# Mutating a minibinder against an Xcc1710-like domain

The target is an Xcc1710-like domain-containing protein from Gammaproteobacteria.

Target sequence: MHFAQDRNTGSYAIRGYGPGEIRINEEIYRESLVISATRLSTDWPPESMAELRAEHIDSLLEMQPEILVLGTGAQLRFPEAAILHRVQSAGVGLEVMDTAAACRTFAVLASEDRNVVAALMMI

Starting binder sequence: MSELKKKLREALKRAGGLSEEVIDKLAEYIEHAPGPLTIANSNFIITVDKVDGEKEVRIYLFQ

Computed backbone of the complex, before any changes:
Amino acid sequence: MHFAQDRNTGSYAIRGYGPGEIRINEEIYRESLVISATRLSTDWPPESMAELRAEHIDSLLEMQPEILVLGTGAQLRFPEAAILHRVQSAGVGLEVMDTAAACRTFAVLASEDRNVVAALMMI
Amino acid sequence: MSELKKKLREALKRAGGLSEEVIDKLAEYIEHAPGPLTIANSNFIITVDKVDGEKEVRIYLFQ
């Protein structure tokens, strides 16, 4: 748990991405992260889809999104059924895509003032 | 194999860029999705919705 990197102040925008990196505002990130318009965290435990468990979803759902975008890394990967059930039982729309697509989708949804949370495995 | 799974497999084969293994897993995944779901990459978008209690699947393919 890295409290120093969970600064939930101000506004966050994805400005770019490439292999191994995502630019958020003025900074480059090289690890899994969770982003919304008002929150950014690098304390999210799974670094890859292989590590993703249903319990990791709970912290995302606590942010009460309308839409949860899951960026699965360089390639599209499918979450286990338990994860689907956890998200959909909460009434949250789940969108699963590779992380490059997820960055683009988050940028669009956030610009439309949608309540979107993106959980992004690194590219 | 259910009719939905057959139709999904055929559509995913036409989309291209997916192995038979991935197509099989994705079709099974969509057939048993418990609620609303979107799956996407650069070649397609698949949406799964429940409309009037029935599962509705749409596949959008890109050139």

All structures and outcomes here are computed predictions that have not been checked by measurement.

## Binder helix 2 and the loop that follows

The first variant puts Tyr29Leu into helix 2 of the binder, and predicted binding is weaker. Neither it nor the starting design can be placed reliably on the target, so no contact explains the cost of losing the aromatic ring and its hydroxyl. The starting design remains the running best.

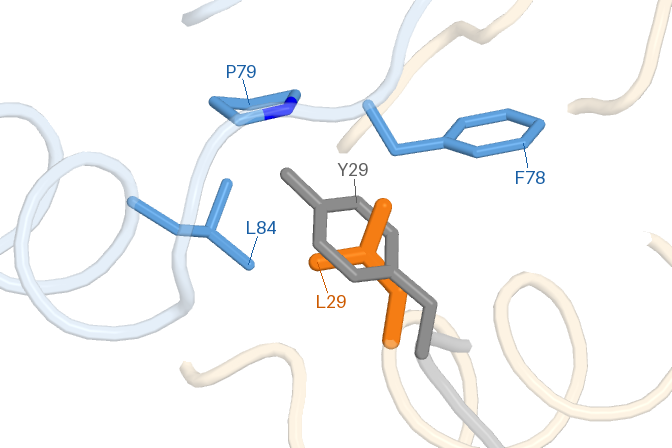
Tyr29Leu, with the old side chain in gray, the new one in orange, and target Phe78, Pro79 and Leu84 in blue. Throughout, dashed lines are the polar contacts of just the one model drawn; a bond that most other predictions lack is treated as absent in the text.

Pro34Asn + Ala40Leu leaves predicted binding essentially unchanged. With a polar amide in the loop after helix 2 and a larger hydrophobic side chain on strand 1, the binder still has no well-defined position on the target. Neither mutation is kept.

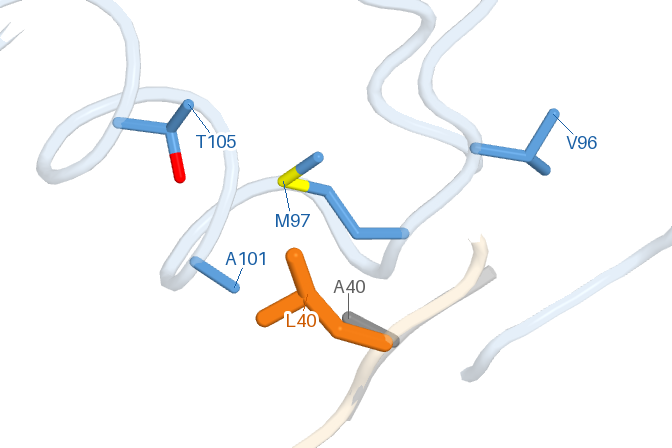
Ala40Leu with target Val96, Met97, Ala101 and Thr105.

With Pro34Phe, the modelled interaction gets much stronger. The binder now settles into a definite position, with Phe34 lying against His85, Gln88 and Ser89 on a target helix and its backbone hydrogen bonding to that Gln88. The broad, nonpolar ring probably suits this surface, and removing proline may also free the loop. Asparagine removed the proline too, without benefit, although Ala40Leu clouds that comparison. This variant becomes the running best.

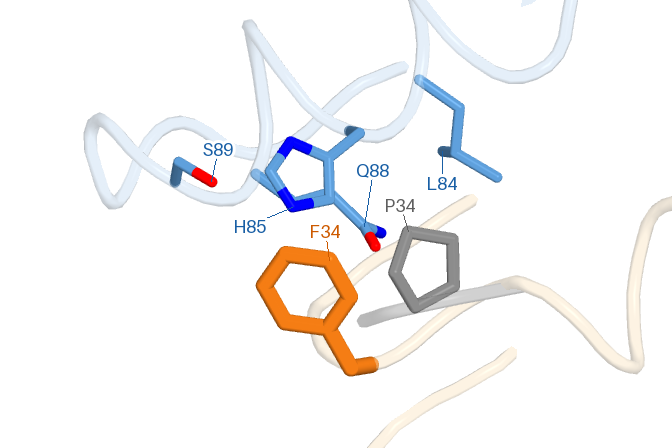
Pro34Phe with target Leu84, His85, Gln88 and Ser89.

Met1Pro + His32Leu is predicted to improve binding. Near the end of helix 2, binder His32 only grazes target Ala81, Leu84 and Gln88, whereas Leu32 makes a backbone hydrogen bond to target His85. The binder's first residue has no lasting target contact in either form. Leucine may help seat the helix end, but neither mutation is tested alone, and both are carried forward.

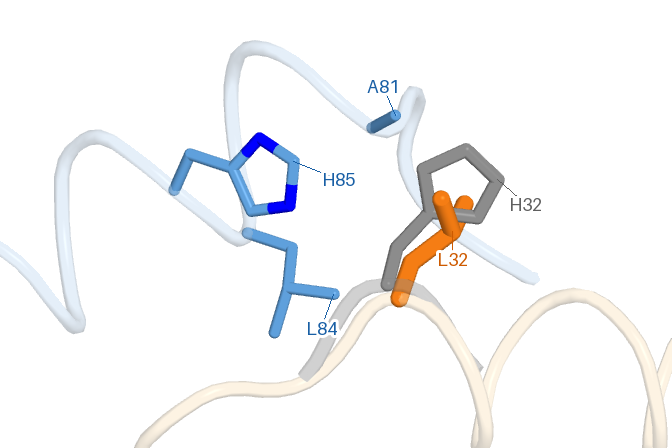
His32Leu beside target Ala81, Leu84 and His85.

For Ala33Leu + Ala40Leu, the predicted effect is strongly negative. In the running best, the binder's loop residue Ala33 sits just within reach of target Leu84 and Gln88, and its Ala40 shares a backbone hydrogen bond with target Val96. With both enlarged, the binder no longer docks reliably. One or both sites may lack room for leucine, and the alanines stay.

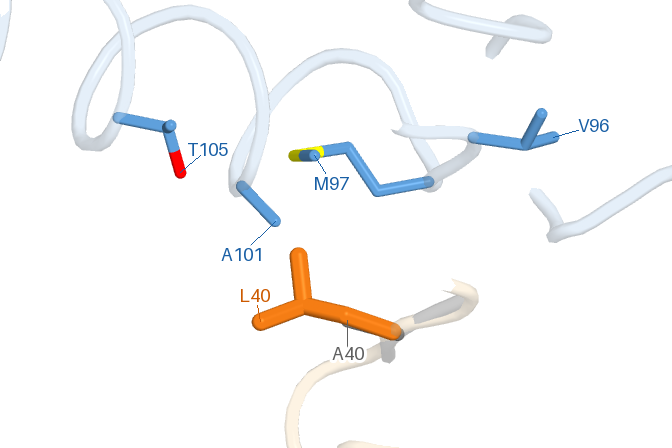
Ala40Leu near target Val96, Met97, Ala101 and Thr105.

Pro34's replacement is itself replaced in Phe34Gly, and predicted binding weakens. Glycine keeps the backbone hydrogen bond to target Gln88 but has no side chain to cover target His85, Gln88 and Ser89. The bond from binder Leu32 to target His85 also disappears. This suggests that the ring itself contributes, beyond any freedom the loop gains from losing proline. Phe34 is retained.

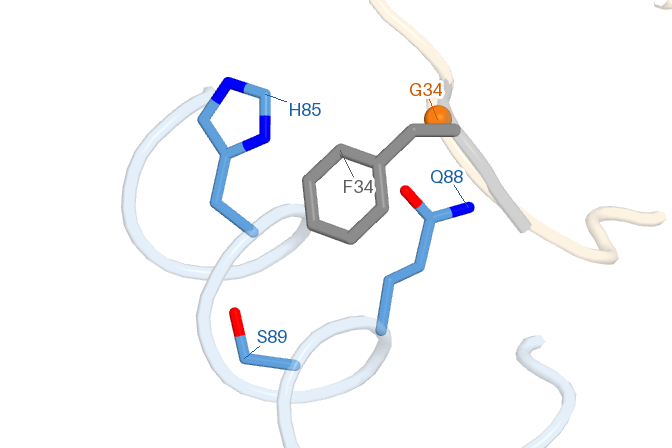
Phe34Gly with target His85, Gln88 and Ser89.

## Around target Leu76, Phe78 and Met97

Predicted binding is much weaker with Asn41Gly + Phe44Lys. Binder Asn41 makes only glancing contact with target Leu76 and Asp98, and glycine keeps just the first of these. On binder strand 2, Phe44 rests against target Leu76, while lysine finds no stable partner. Binder Lys25 also loses its contact with target Phe78, and binder Leu32 its bond to target His85. A looser strand or the loss of hydrophobic surface could be responsible, and the pair is dropped.

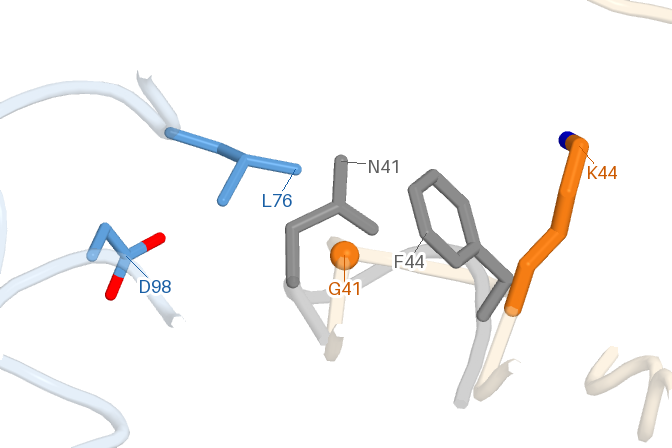
Asn41Gly + Phe44Lys with target Leu76 and Asp98.

Lys25Gln + Leu26Ile, in helix 2, has a positive predicted effect. Both positions lie against target Phe78 before and after, so their own contacts do not explain it. Elsewhere, binder Ala40 comes to rest on target Met97, while binder Phe44 leaves target Leu76. Removing a charge and moving a side-chain branch may shift how the binder sits, and the Phe44 contact appears dispensable. Both mutations join the running best.

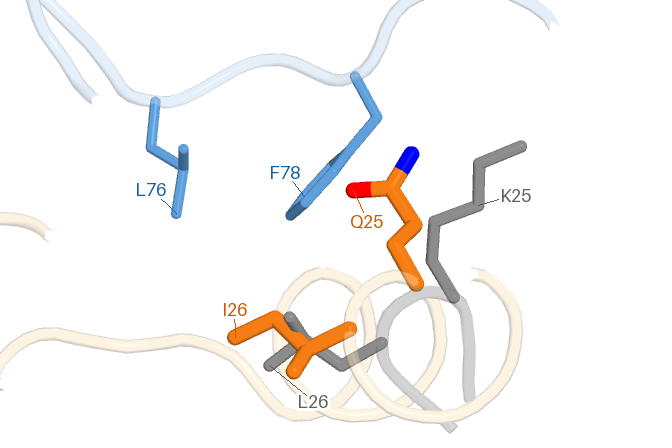
Lys25Gln + Leu26Ile with target Leu76 and Phe78.

Ala40Arg is predicted to impair binding. Arginine preserves the backbone bond to target Val96 and the contact with target Met97, and it even adds a hydrogen bond to target Thr105. The contacts therefore do not account for the loss. Confining a long, charged side chain beside the paired strands may cost more than the new bond returns. Ala40 stays.

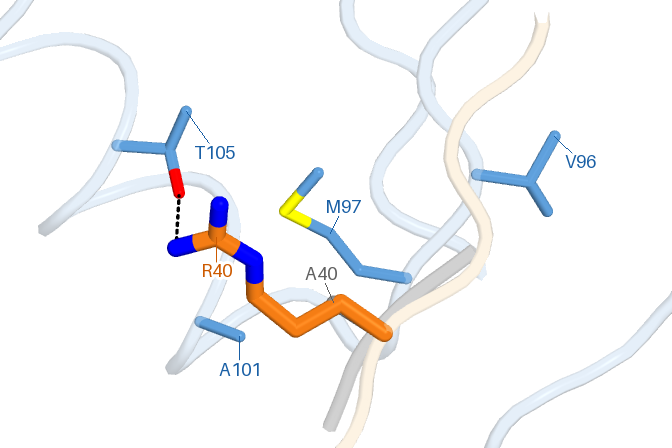
Ala40Arg with target Val96, Met97, Ala101 and Thr105.

With Phe34Tyr + Ile39Glu, the modelled interaction gets far weaker. Ile39, on binder strand 1, normally nestles against target Leu76 and Phe78, while binder Phe34 covers the target helix. The variant has no dependable placement at all. A carboxylate facing hydrophobic side chains is a plausible cause, though the tyrosine may contribute. Neither is carried forward.

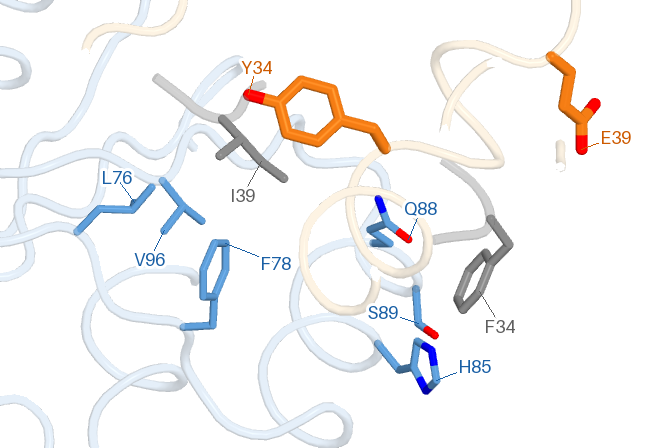
Phe34Tyr + Ile39Glu laid onto the earlier design's pose, with target Leu76, Phe78, His85, Gln88, Ser89 and Val96.

The predicted effect of Tyr29Asn + Phe34His is negative. Binder Tyr29 spans target Phe78, Pro79 and Leu84 and hydrogen bonds to the backbone of that proline, but the shorter asparagine reaches only Phe78. Binder His34 keeps the contacts with target His85 and Gln88 and loses Ser89. Both replacements are smaller and more polar, so either could lose useful surface coverage. The running best is unchanged.

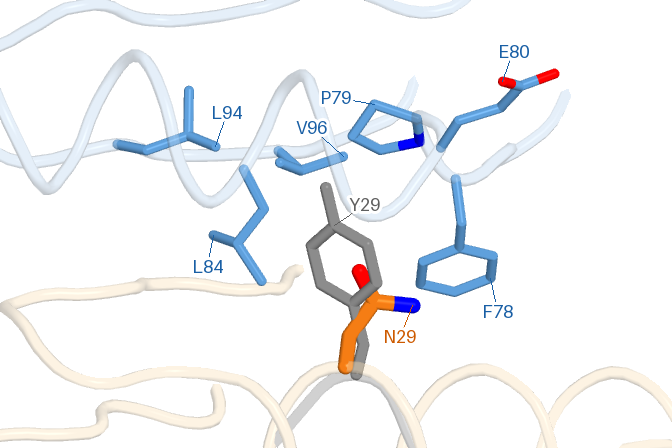
Tyr29Asn with target residues including Phe78, Pro79 and Leu84.

## The strand pairing at target Leu94 to Val96

Ala40Leu, now on its own, gives weaker predicted binding. Like alanine, leucine bonds to the backbone of target Val96 and touches target Met97, so no missing contact explains the result. Since arginine is also unfavorable here, size seems a likelier problem than charge alone. The earlier neutral result with Leu40 comes from a binder with no settled interface to disturb. Alanine is kept.

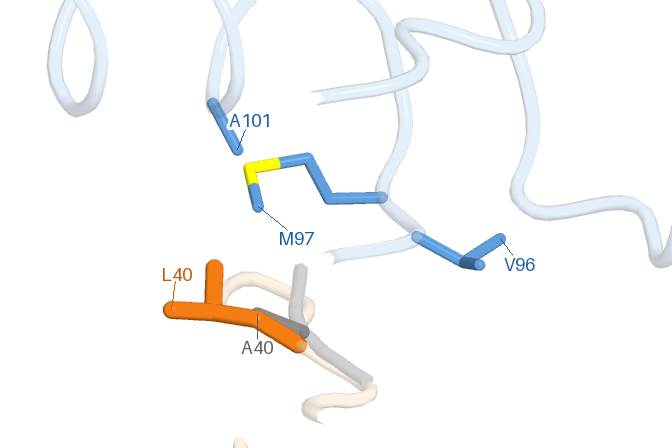
Ala40Leu with target Val96, Met97 and Ala101.

Phe34Leu + Thr38Trp is predicted to impair binding severely. Binder Leu34 retains the backbone bond to target Gln88, but its side chain covers only target His85. On strand 1, Trp38 keeps threonine's backbone bonds to target Leu94 and Val96 and its contact with target Glu95. However, the neighboring backbone bond between binder Pro36 and target Leu94 is lost. The bulky indole or the altered loop may loosen this end of the pairing, and both mutations are discarded.

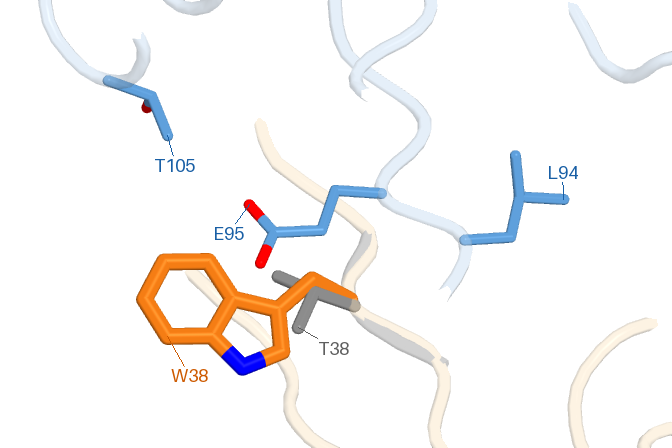
Thr38Trp with target Leu94, Glu95 and Thr105.

Leu37Tyr makes the modelled interaction much weaker. Leu37, on binder strand 1, fits against target Leu94, and with tyrosine there the binder's position becomes uncertain. That a single mutation does this suggests a snug hydrophobic site, poorly suited to a longer, rigid ring with a polar tip. Leu37 remains.

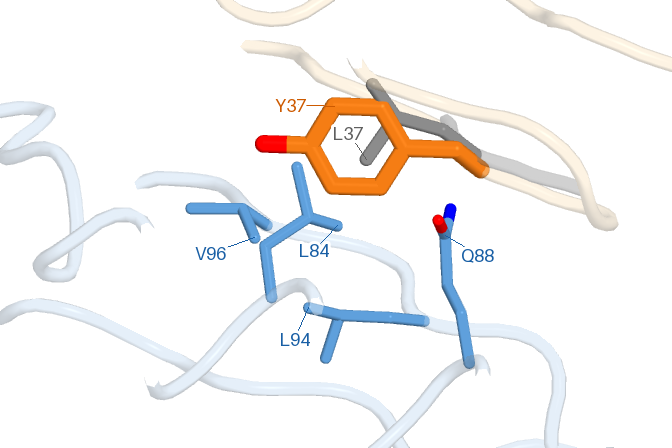
Leu37Tyr with target Leu84, Gln88, Leu94 and Val96.

## The target helix and loop beside the paired strands

Tyr29Gln + Ala40Arg has a negative predicted effect. Binder Gln29 still touches target Phe78 and hydrogen bonds to the backbone of target Pro79, but it lacks the ring's close fit against that proline and target Leu84. Binder Arg40 keeps the contacts with target Val96 and Met97, this time without a bond to Thr105. Arginine is already unfavorable alone, so glutamine's share cannot be read from this pair. Neither is kept.

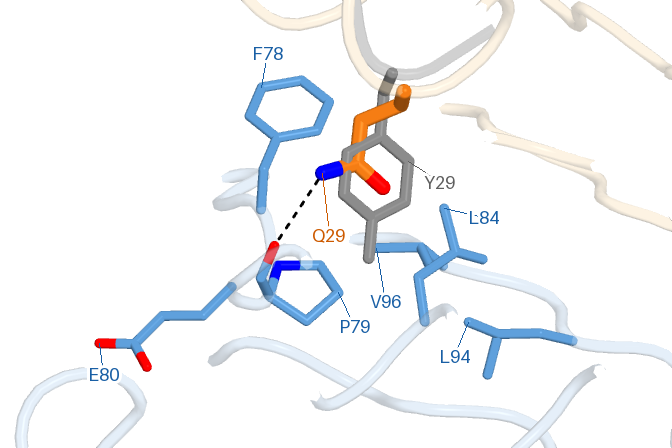
Tyr29Gln with target residues including Phe78, Pro79 and Leu84.

For Phe34Tyr + Asn41Arg, predicted binding is far weaker. Binder Tyr34 gains a hydrogen bond to target Ser89 and keeps its backbone bond to target Gln88, but its ring now lies only against target His85. Binder Arg41 reaches target Leu76, where asparagine merely brushes target Asp98 and Ala101. Reduced ring coverage or a charge beside a hydrophobic residue may outweigh the new contacts. The pair is set aside.

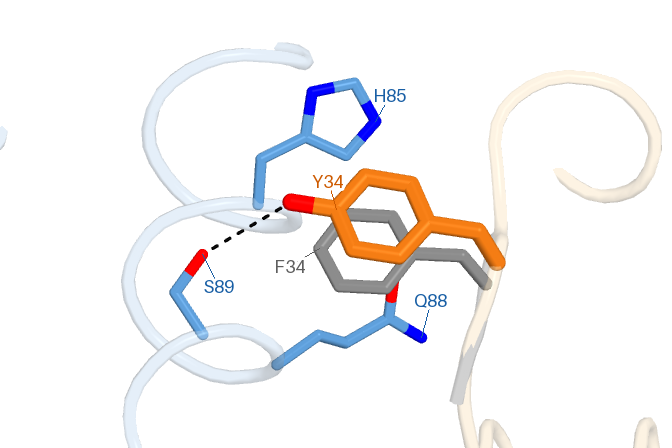
Phe34Tyr with target His85, Gln88 and Ser89.

The modelled interaction gets weaker with Leu32Val + Phe34Tyr. Binder Leu32 at this stage only skims target Ala81 and Leu84, while valine makes a backbone bond to target His85. Binder Tyr34 lies against target His85 and Gln88, keeps the backbone bond to the latter, and adds hydrogen bonds to target Ser89 and the His85 backbone. These contacts do not explain the decline, though new hydrogen bonds often just replace bonds to water. The running best stands.

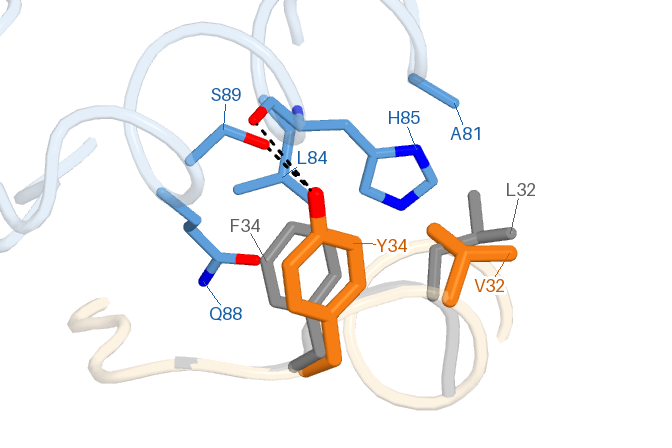
Leu32Val + Phe34Tyr with target Ala81, Leu84, His85, Gln88 and Ser89.

Asn41Val is predicted to improve binding. In place of asparagine's marginal contacts with target Asp98 and Ala101, valine sits against target Leu76, which binder Ile39 now leaves. Valine is compact, hydrophobic and well suited to a strand, so it may both cover the leucine and steady binder strand 1. Arginine reaches the same leucine in an unfavorable pair, but it brings length and charge. Val41 enters the running best.

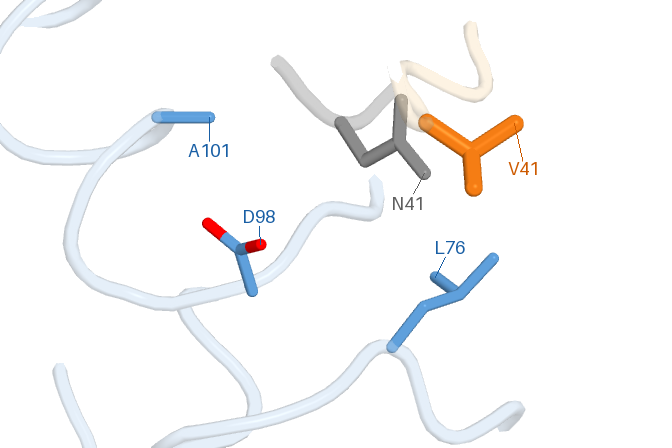
Asn41Val with target Leu76, Asp98 and Ala101.

Tyr29Gln alone has a strongly negative predicted effect. Glutamine again keeps the contact with target Phe78 and the hydrogen bond to the target Pro79 backbone, while losing the close fit against that proline and target Leu84. Tyrosine's value therefore seems to lie largely in its ring, for which the hydrogen bond is no substitute. Tyr29 is retained.

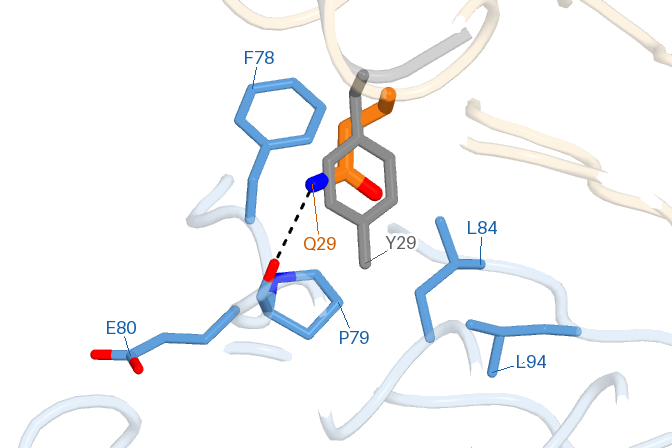
Tyr29Gln with target Phe78, Pro79, Glu80, Leu84 and Leu94.

## The whole interface

The best design overall carries Met1Pro + Lys25Gln + Leu26Ile + His32Leu + Pro34Phe + Asn41Val. Its predicted binding is much stronger than that of the starting design, and its interface is modelled with confidence.

Final binder sequence: PSELKKKLREALKRAGGLSEEVIDQIAEYIELAFGPLTIAVSNFIITVDKVDGEKEVRIYLFQ

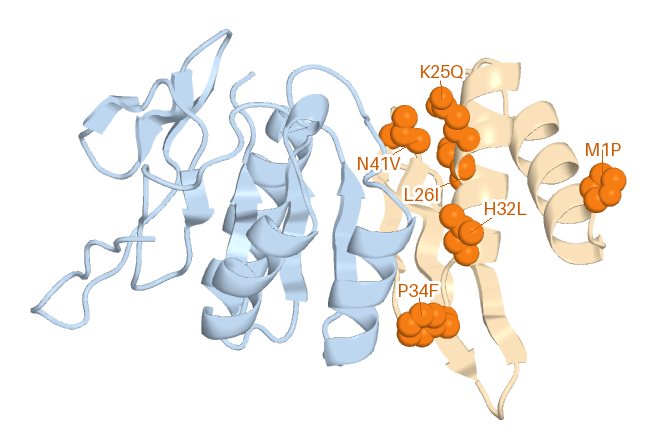
The final complex, with the target in pale blue, the binder in pale orange and the side chains that differ from the start as orange spheres.

The predictions favor a binder that pairs a strand with the target's own, through backbone hydrogen bonds from binder Pro36, Thr38 and Ala40 to target Leu94 and Val96. Along this strand they favor aliphatic side chains of fitting size: binder Leu37 against target Leu94, Ile39 against target Phe78, a small Ala40 against target Met97, and Val41 against target Leu76.

Beside the strand, they favor aromatic rings at binder positions 29 and 34. Tyr29 covers target Phe78, Pro79 and Leu84, and Phe34 covers target His85 and Gln88, while the binder backbone from Phe34 to Pro36 hydrogen bonds to that glutamine. Binder Gln25 and Ile26 also meet target Phe78, and the binder Leu32 backbone bonds to target His85, though these choices are supported only by paired mutations.

The predictions disfavor removing either ring, enlarging binder position 40, or placing tyrosine at position 37. Glutamate at 39, tryptophan at 38 and tyrosine at 34 appear only in unfavorable pairs, so the case against each is less certain. Overall, they favor intact backbone pairing and well-fitted nonpolar surface over extra side-chain hydrogen bonds.